Substitutions in an antibody Fv modelled against a DjlA domain protein

The target was the co-chaperone DjlA N-terminal domain-containing protein from Gammaproteobacteria.

Target sequence: MFESLKHWLETLDKESQLFEHTDSEVIHVALASLLYHVISVDGIENNREKREFKLIMANEFHLSEQQIMTLYVYVKNLKSDLQSDLLTVNSYLKDNPNLRMTLMSKLNQLIGVDGVNNEELNIFYQAMKVIFPDVAKQLTDR

Starting Fv, numbered sequentially along each chain: VH: EVTLKESGPALVKPTQTLTLTCTFSGFSSSFYDRQAGWIRQPPGKALEWLANIYYNDIKEYNPSLKNRLTISKDTSKNQVVLTMTNMDPVDTATYYCARLYAGSFDVWGQGTMVTVSS VL: DIQMTQSPSSLSASVGDRVTITCLASEDIDDDLAWYQQKPGKAPKLLIYAAYMLQSGVPSRFSGSGSGTDYTLTISSLQPEDFATYYCQQHYSDAPTFGGGTKVEIK

Predicted complex (target, then binder):
Amino acid sequence: MFESLKHWLETLDKESQLFEHTDSEVIHVALASLLYHVISVDGIENNREKREFKLIMANEFHLSEQQIMTLYVYVKNLKSDLQSDLLTVNSYLKDNPNLRMTLMSKLNQLIGVDGVNNEELNIFYQAMKVIFPDVAKQLTDR
Amino acid sequence: EVTLKESGPALVKPTQTLTLTCTFSGFSSSFYDRQAGWIRQPPGKALEWLANIYYNDIKEYNPSLKNRLTISKDTSKNQVVLTMTNMDPVDTATYYCARLYAGSFDVWGQGTMVTVSS
Amino acid sequence: DIQMTQSPSSLSASVGDRVTITCLASEDIDDDLAWYQQKPGKAPKLLIYAAYMLQSGVPSRFSGSGSGTDYTLTISSLQPEDFATYYCQQHYSDAPTFGGGTKVEIK
């Protein structure tokens, strides 16, 4: 049953590991939207990537499958851009390098399933530029 | 509970510009909830989509009307505004604003009837 | 533009009847489809989003089905308050479009 996103987000378990210091609909939506950019980057959404999206959201936020699907429909239609979603997510990770590493690990988990995809690697690199700019600069300088 | 209300003139002369305002009440503080569209319905006819505005100020317009439409928002007043230039009697319709949520229009205003007549 | 062809344009039915309304898209719309109910003199009301998801507060006798280009709204047991005009709407493209409407009348 699809209800307002605000109402749905108010039912979320606050024991999420990645965002335990905040329970904001903004960060839940921004992370889901970021993951959606990855699975939709070549214009083809496959069941393996959708399954990995669901796994990441369920394990990180303790969400039911229905809550995850409601969020998926919402972010599919959000018209957000990748850079804005990255900046929003990064603003909630400030001053906590363990959370930043966890985010990049989740992105890599989603990207790395089906071999090399240049479009997904570009998204990963753009994320690194926002979240770990010093590391990203070192990679491009080589 | 979110509610919407349209306001603007009920009568417009041909060639004039129509300005309609949609005011949100019960609005969430989340910036993702600030999305709306405009839809019109001529008497006895089907619904026709006009324009959408997204939370991040992305705007989309009906291609057949795009040169006549401008949509904007004023978040400080909880308002979304539609302007439509060069009005014609065929533009006589009920104009609705509606909240855009997950691609659908889940909350609608009551609508305002706009008559274009000399 | 994606054209939405809705059928029938009108139908007559009795209370308790099963009613089926169809909506045909000119191309695959990936379940980006909503169904609306409109009563005379009133604004439309969202019934179904994402092709099959029931909006909060909508009775369970309403259901949506279909995929690709072919979508269906079903009312399992028509009630007196269900006599209205129904519209489908796609939002797959950057220019959402509505179907022509289906008027459901009492027999």

All structures and outcomes were computational predictions, not laboratory measurements.

1. The first variant combined VH Y32->Q, VH Y55->F and VL S56->L. In the starting design, the initial reference, the tyrosines contacted target Y74 and L78 respectively, while the serine had no consistent partner. The predicted effect was strongly negative. No reliable binding geometry emerged, possibly because one or both tyrosines were needed.

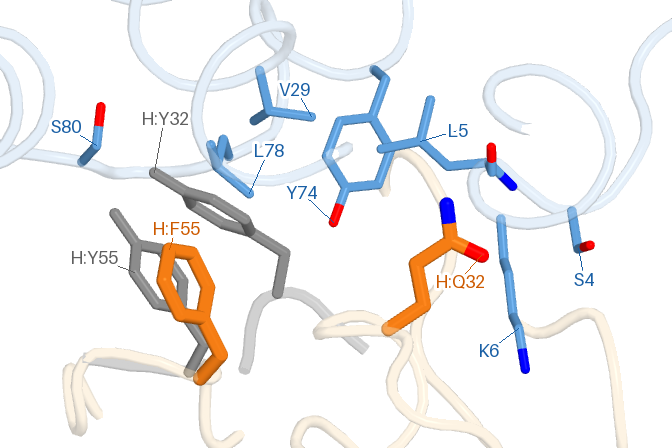
VH Y32->Q and Y55->F overlaid on the reference pose near target Y74 and L78 (old side chains gray, new orange, target blue). Dashes in these pictures mark polar contacts in a single prediction; a bond that most other predictions lack is treated as absent in the text.

2. VH Y54->F and Y101->H replaced one tyrosine lying against target K79 and another that touched target L5 and Y74 and hydrogen-bonded to the L5 backbone. The pair was predicted to improve binding and became the reference. The new rings retained the K79 and Y74 contacts, but not those to L5. The pose shifted and VH D33 gained a hydrogen bond to target Y74, which may have helped.

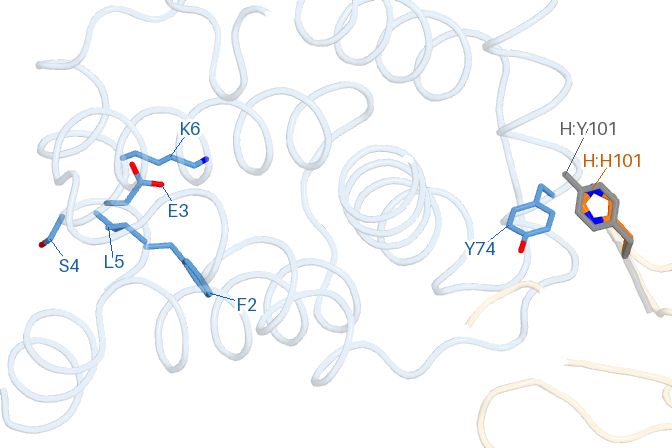
VH Y101->H with target L5 and Y74.

3. VH Y32->S and Y55->F accompanied VL D30->R and Y49->R. The VH tyrosines together covered target V26, V29, Y74, L78 and S80; VL D30 formed a salt bridge with target K76, and framework VL Y49 touched target V73. The variant was predicted to be highly damaging. It could not be placed confidently, plausibly reflecting lost aromatic packing and charge repulsion at K76.

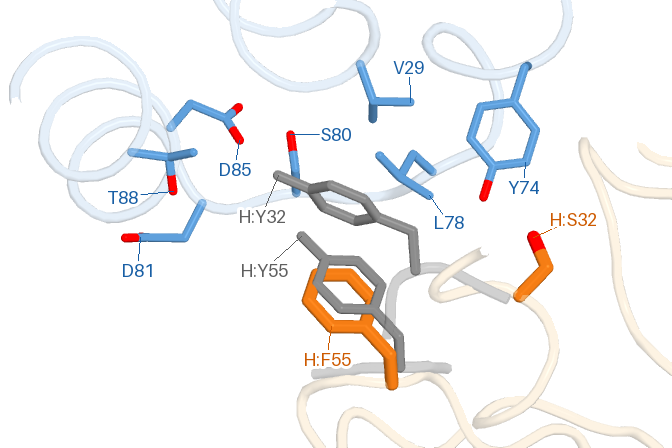
VH Y32->S and Y55->F on the reference pose, near target V29, Y74 and L78.

4. VH D33->W and Y55->V altered, respectively, a hydrogen-bond partner of target Y74 and a ring resting on target L78 and S80. They were predicted to impair binding severely. The pose was uncertain; tryptophan may have been too bulky, or valine too short.

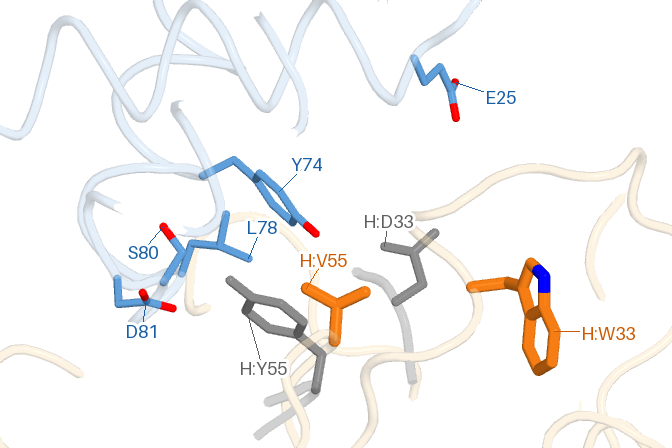
VH D33->W and Y55->V with target E25, Y74, L78 and S80.

5. VH Y32->W, F54->R, Y55->H and H101->A changed four rings that together contacted target V26, V29, Y74 and loop L78–S80. The predicted effect was sharply negative. No dependable complex resulted, perhaps because packing was disrupted and arginine faced the like charge of target K79.

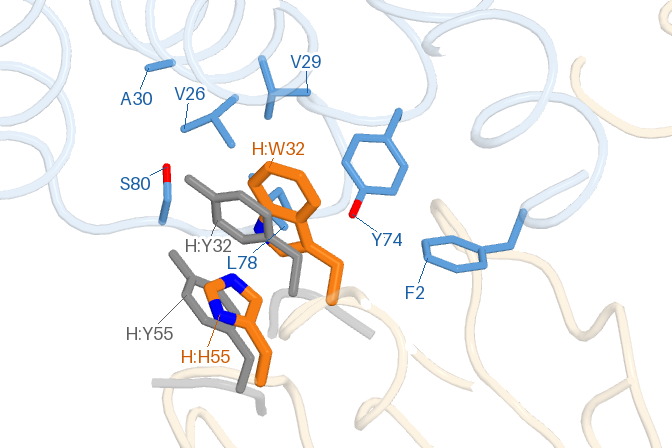
VH Y32->W and Y55->H with target V26, V29, Y74 and L78.

6. This variant carried VH S30->K, VH I58->Q and VL H91->T. The serine had grazed target E25, the isoleucine lay against target K79, and the histidine hydrogen-bonded to target N77. The combination was predicted to be very damaging. Its contacts were unresolved, although threonine may have been too short to reach N77.

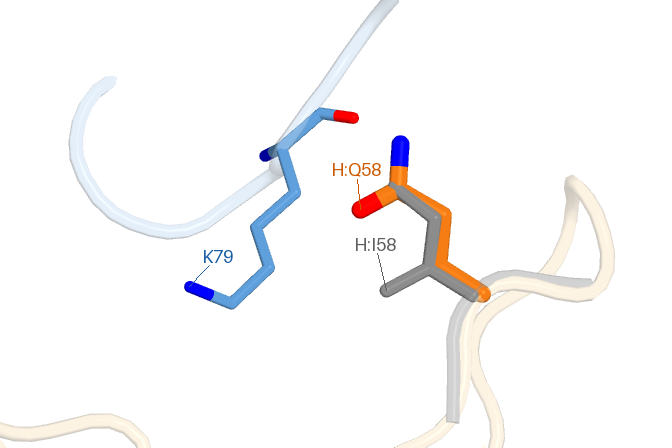
VH I58->Q on the reference pose beside target K79.

7. VH Y32->M, F54->G and Y55->S removed rings contacting target V26, V29, Y74 and L78–S80, while VL D32->E lengthened a salt-bridge partner of target K76. These substitutions were predicted to impair binding greatly. The Fv found no convincing position, probably owing to the loss of aromatic surface.

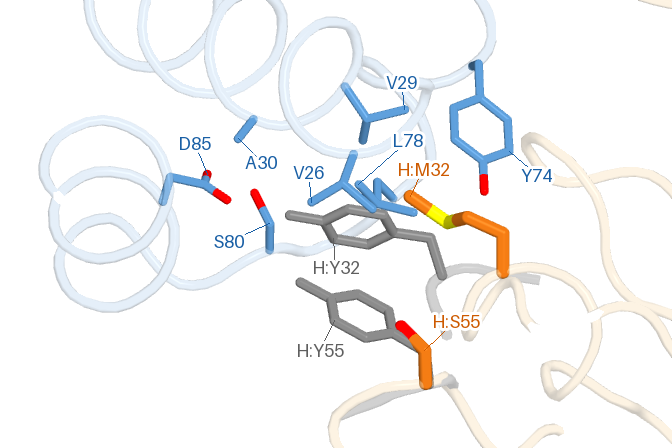
VH Y32->M and Y55->S on the reference pose, near target V29, L78 and S80.

8. VH S30->K, D33->E, H101->S and G103->E were introduced together. The aspartate and histidine had engaged target Y74; the serine and glycine only brushed target E25 and N77, respectively. The predicted effect was strongly negative. Without a trustworthy pose, disturbed contacts around Y74 remained a tentative explanation.

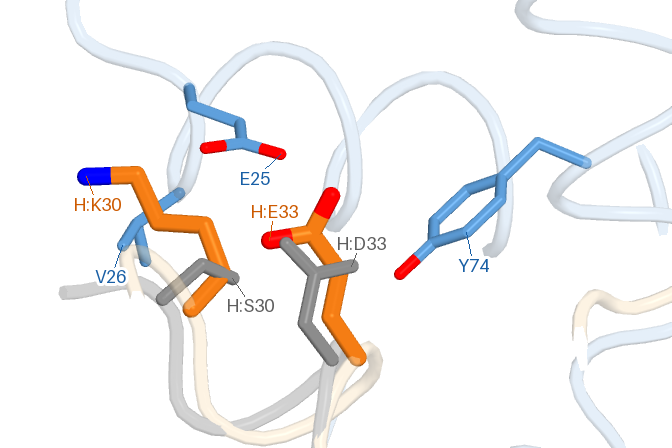
VH S30->K and D33->E on the reference pose, near target E25, V26 and Y74.

9. In CDR-H1, VH S30->N, F31->M and D33->F replaced a marginal neighbour of target E25, a residue without a stable contact and a hydrogen-bond partner of target Y74. The variant was predicted to be advantageous and became the reference. VH N30 contacted target V26, VH M31 grazed target T88, and VH F33 lay against target Y74. VH Y32 gained packing with target A30 and lost it with Y74. Nonpolar contact may have suited this patch better than a charged group, although no substitution was isolated.

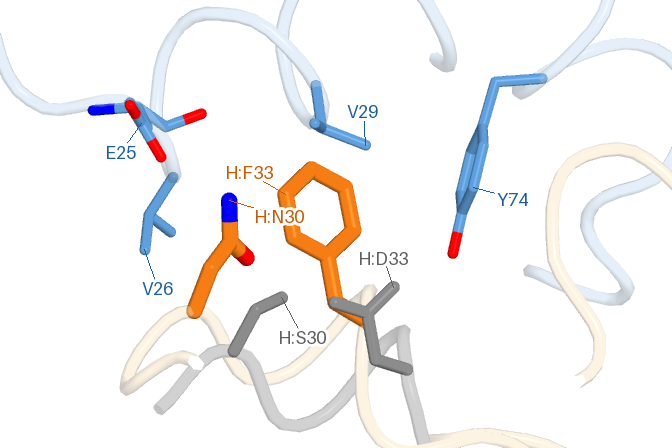
VH D33->F and S30->N with target E25, V26, V29 and Y74.

10. VH M31->F, F54->Y and H101->Y restored starting residues at positions touching target T88 (lightly), K79 and Y74, while VL Q55->H changed a residue with no regular partner. The predicted effect was positive, and all four were carried forward. VH F31 now met target V26, the tyrosines kept the K79 and Y74 contacts, and VL H55 remained unengaged. VH N30, F33 and E60 added packing with target E25, V29 and K79, respectively, suggesting a closer fit. The substitutions of variant 2 were thus dispensable in this background.

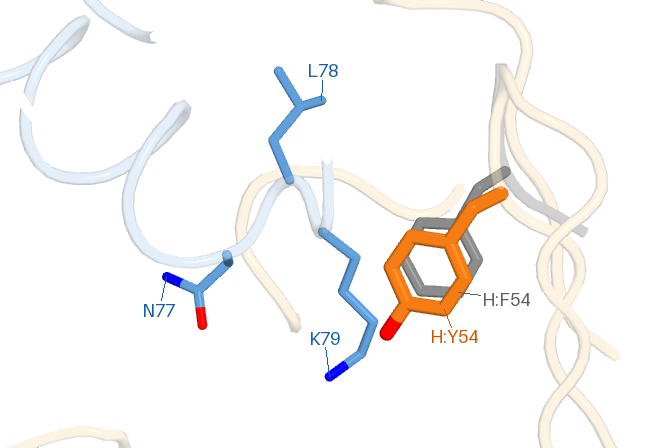
VH F54->Y with target N77, L78 and K79.

11. VH Q35->S, VH Y55->I and VL D32->V affected, in order, a hydrogen bond to target Y74, packing against target L78 and S80, and a salt bridge to target K76. The set was predicted to be severely damaging. No credible pose remained; valine could not replace the charge pairing, and the other side chains may have lacked reach.

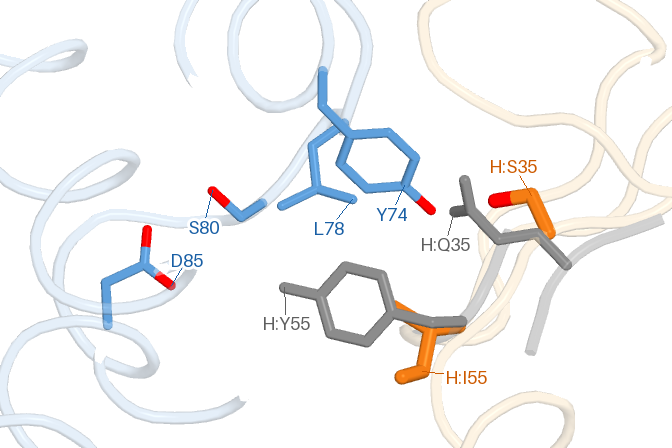
VH Y55->I and Q35->S on the reference pose, near target Y74, L78 and S80.

12. VH A102->I and G103->K enlarged CDR-H3 residues beside target V73, Y74 and N77, and VL H91->L replaced a hydrogen-bond partner of N77. The variant was predicted to impair binding substantially. Its placement was unreliable, possibly through crowding or loss of the polar contact.

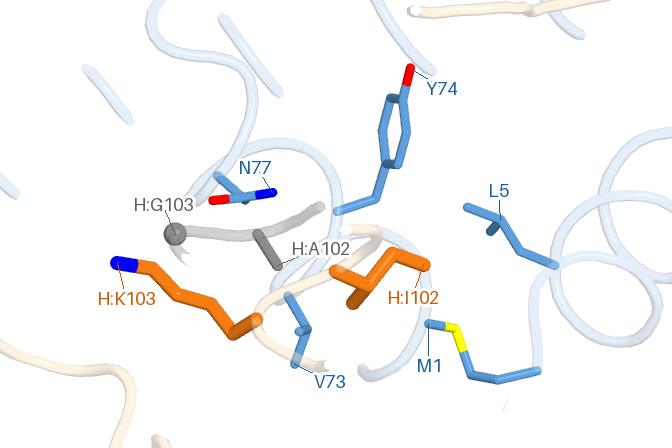
VH A102->I and G103->K with target V73, Y74 and N77.

13. VH F31->V and Y32->T were combined with VL M53->I. The phenylalanine had touched target V26 and the methionine target V73; the tyrosine contacted target V26, V29, A30 and L78 and hydrogen-bonded to target Y74 and D85. The predicted effect was markedly negative. New contacts could not be assigned, but short, branched side chains probably could not fill the space the rings left.

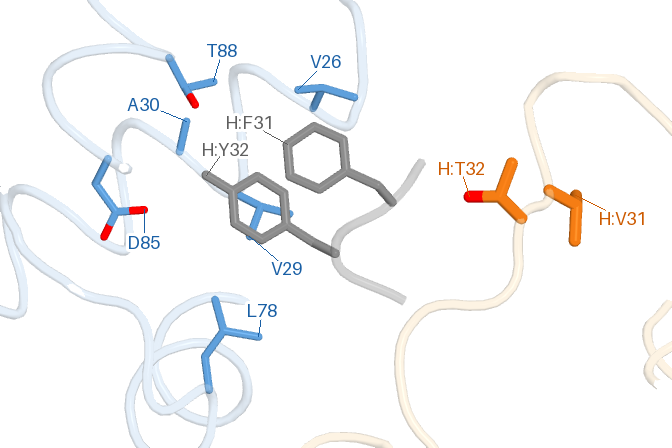
VH Y32->T and F31->V on the reference pose, near target V26, A30 and D85.

14. VH N30->S, F31->P and F33->D changed residues covering target E25, V26, V29 and Y74, alongside VL H91->N at the hydrogen bond to target N77. The predicted effect was negative, and the reference was retained. VL N91 preserved that bond, but VH S30 and P31 only skimmed the target, and VH D33 approached the like-charged target E25. VH Y32 regained packing with target Y74 but lost target A30 and D85, and VH Q35 lost its bond to Y74. Looser CDR-H1 packing and repulsion were plausible causes.

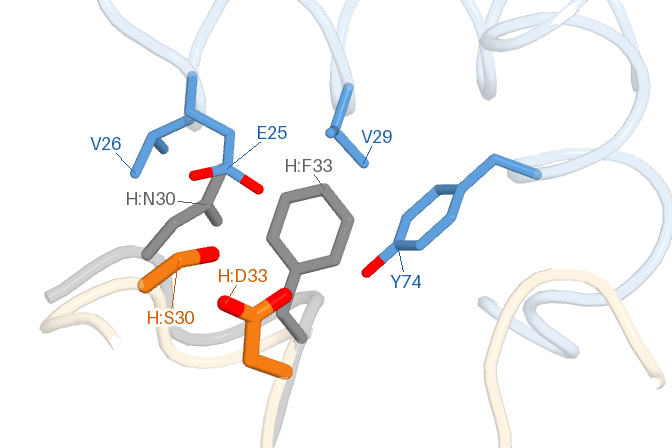
VH F33->D and N30->S with target E25, V26, V29 and Y74.

Variant 10 was the best overall, with a strongly positive predicted effect relative to the start, from which it differed by VH S30->N, VH D33->F and VL Q55->H.

Final sequence: VH: EVTLKESGPALVKPTQTLTLTCTFSGFSSNFYFRQAGWIRQPPGKALEWLANIYYNDIKEYNPSLKNRLTISKDTSKNQVVLTMTNMDPVDTATYYCARLYAGSFDVWGQGTMVTVSS VL: DIQMTQSPSSLSASVGDRVTITCLASEDIDDDLAWYQQKPGKAPKLLIYAAYMLHSGVPSRFSGSGSGTDYTLTISSLQPEDFATYYCQQHYSDAPTFGGGTKVEIK

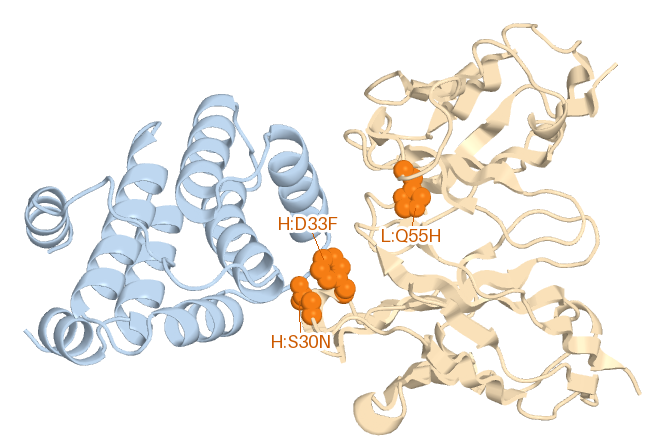
The final complex, with the target pale blue, the binder pale orange and side chains differing from the start as orange spheres.

The predictions favored aromatic residues at VH 31–33 against target V26, V29, A30 and Y74, flanked by hydrogen bonds from VH N30 and Q35. They also favored rings at VH 54 and 101, tyrosine at VH 55 against target L78 and S80, and small residues at VH 102–103. Acidic side chains matched the target lysines: VL D30 and D32 for K76, and VH E60 and VL D94 for K79. VL Y49, A50 and M53 supplied nonpolar contact for target V73, and VL H91 a hydrogen bond for target N77. Because substitutions were always combined, these preferences remained inferences. Predicted binding suffered in variants that replaced VH Y32 or Y55, enlarged VH 102–103, or removed an acidic partner of target K76.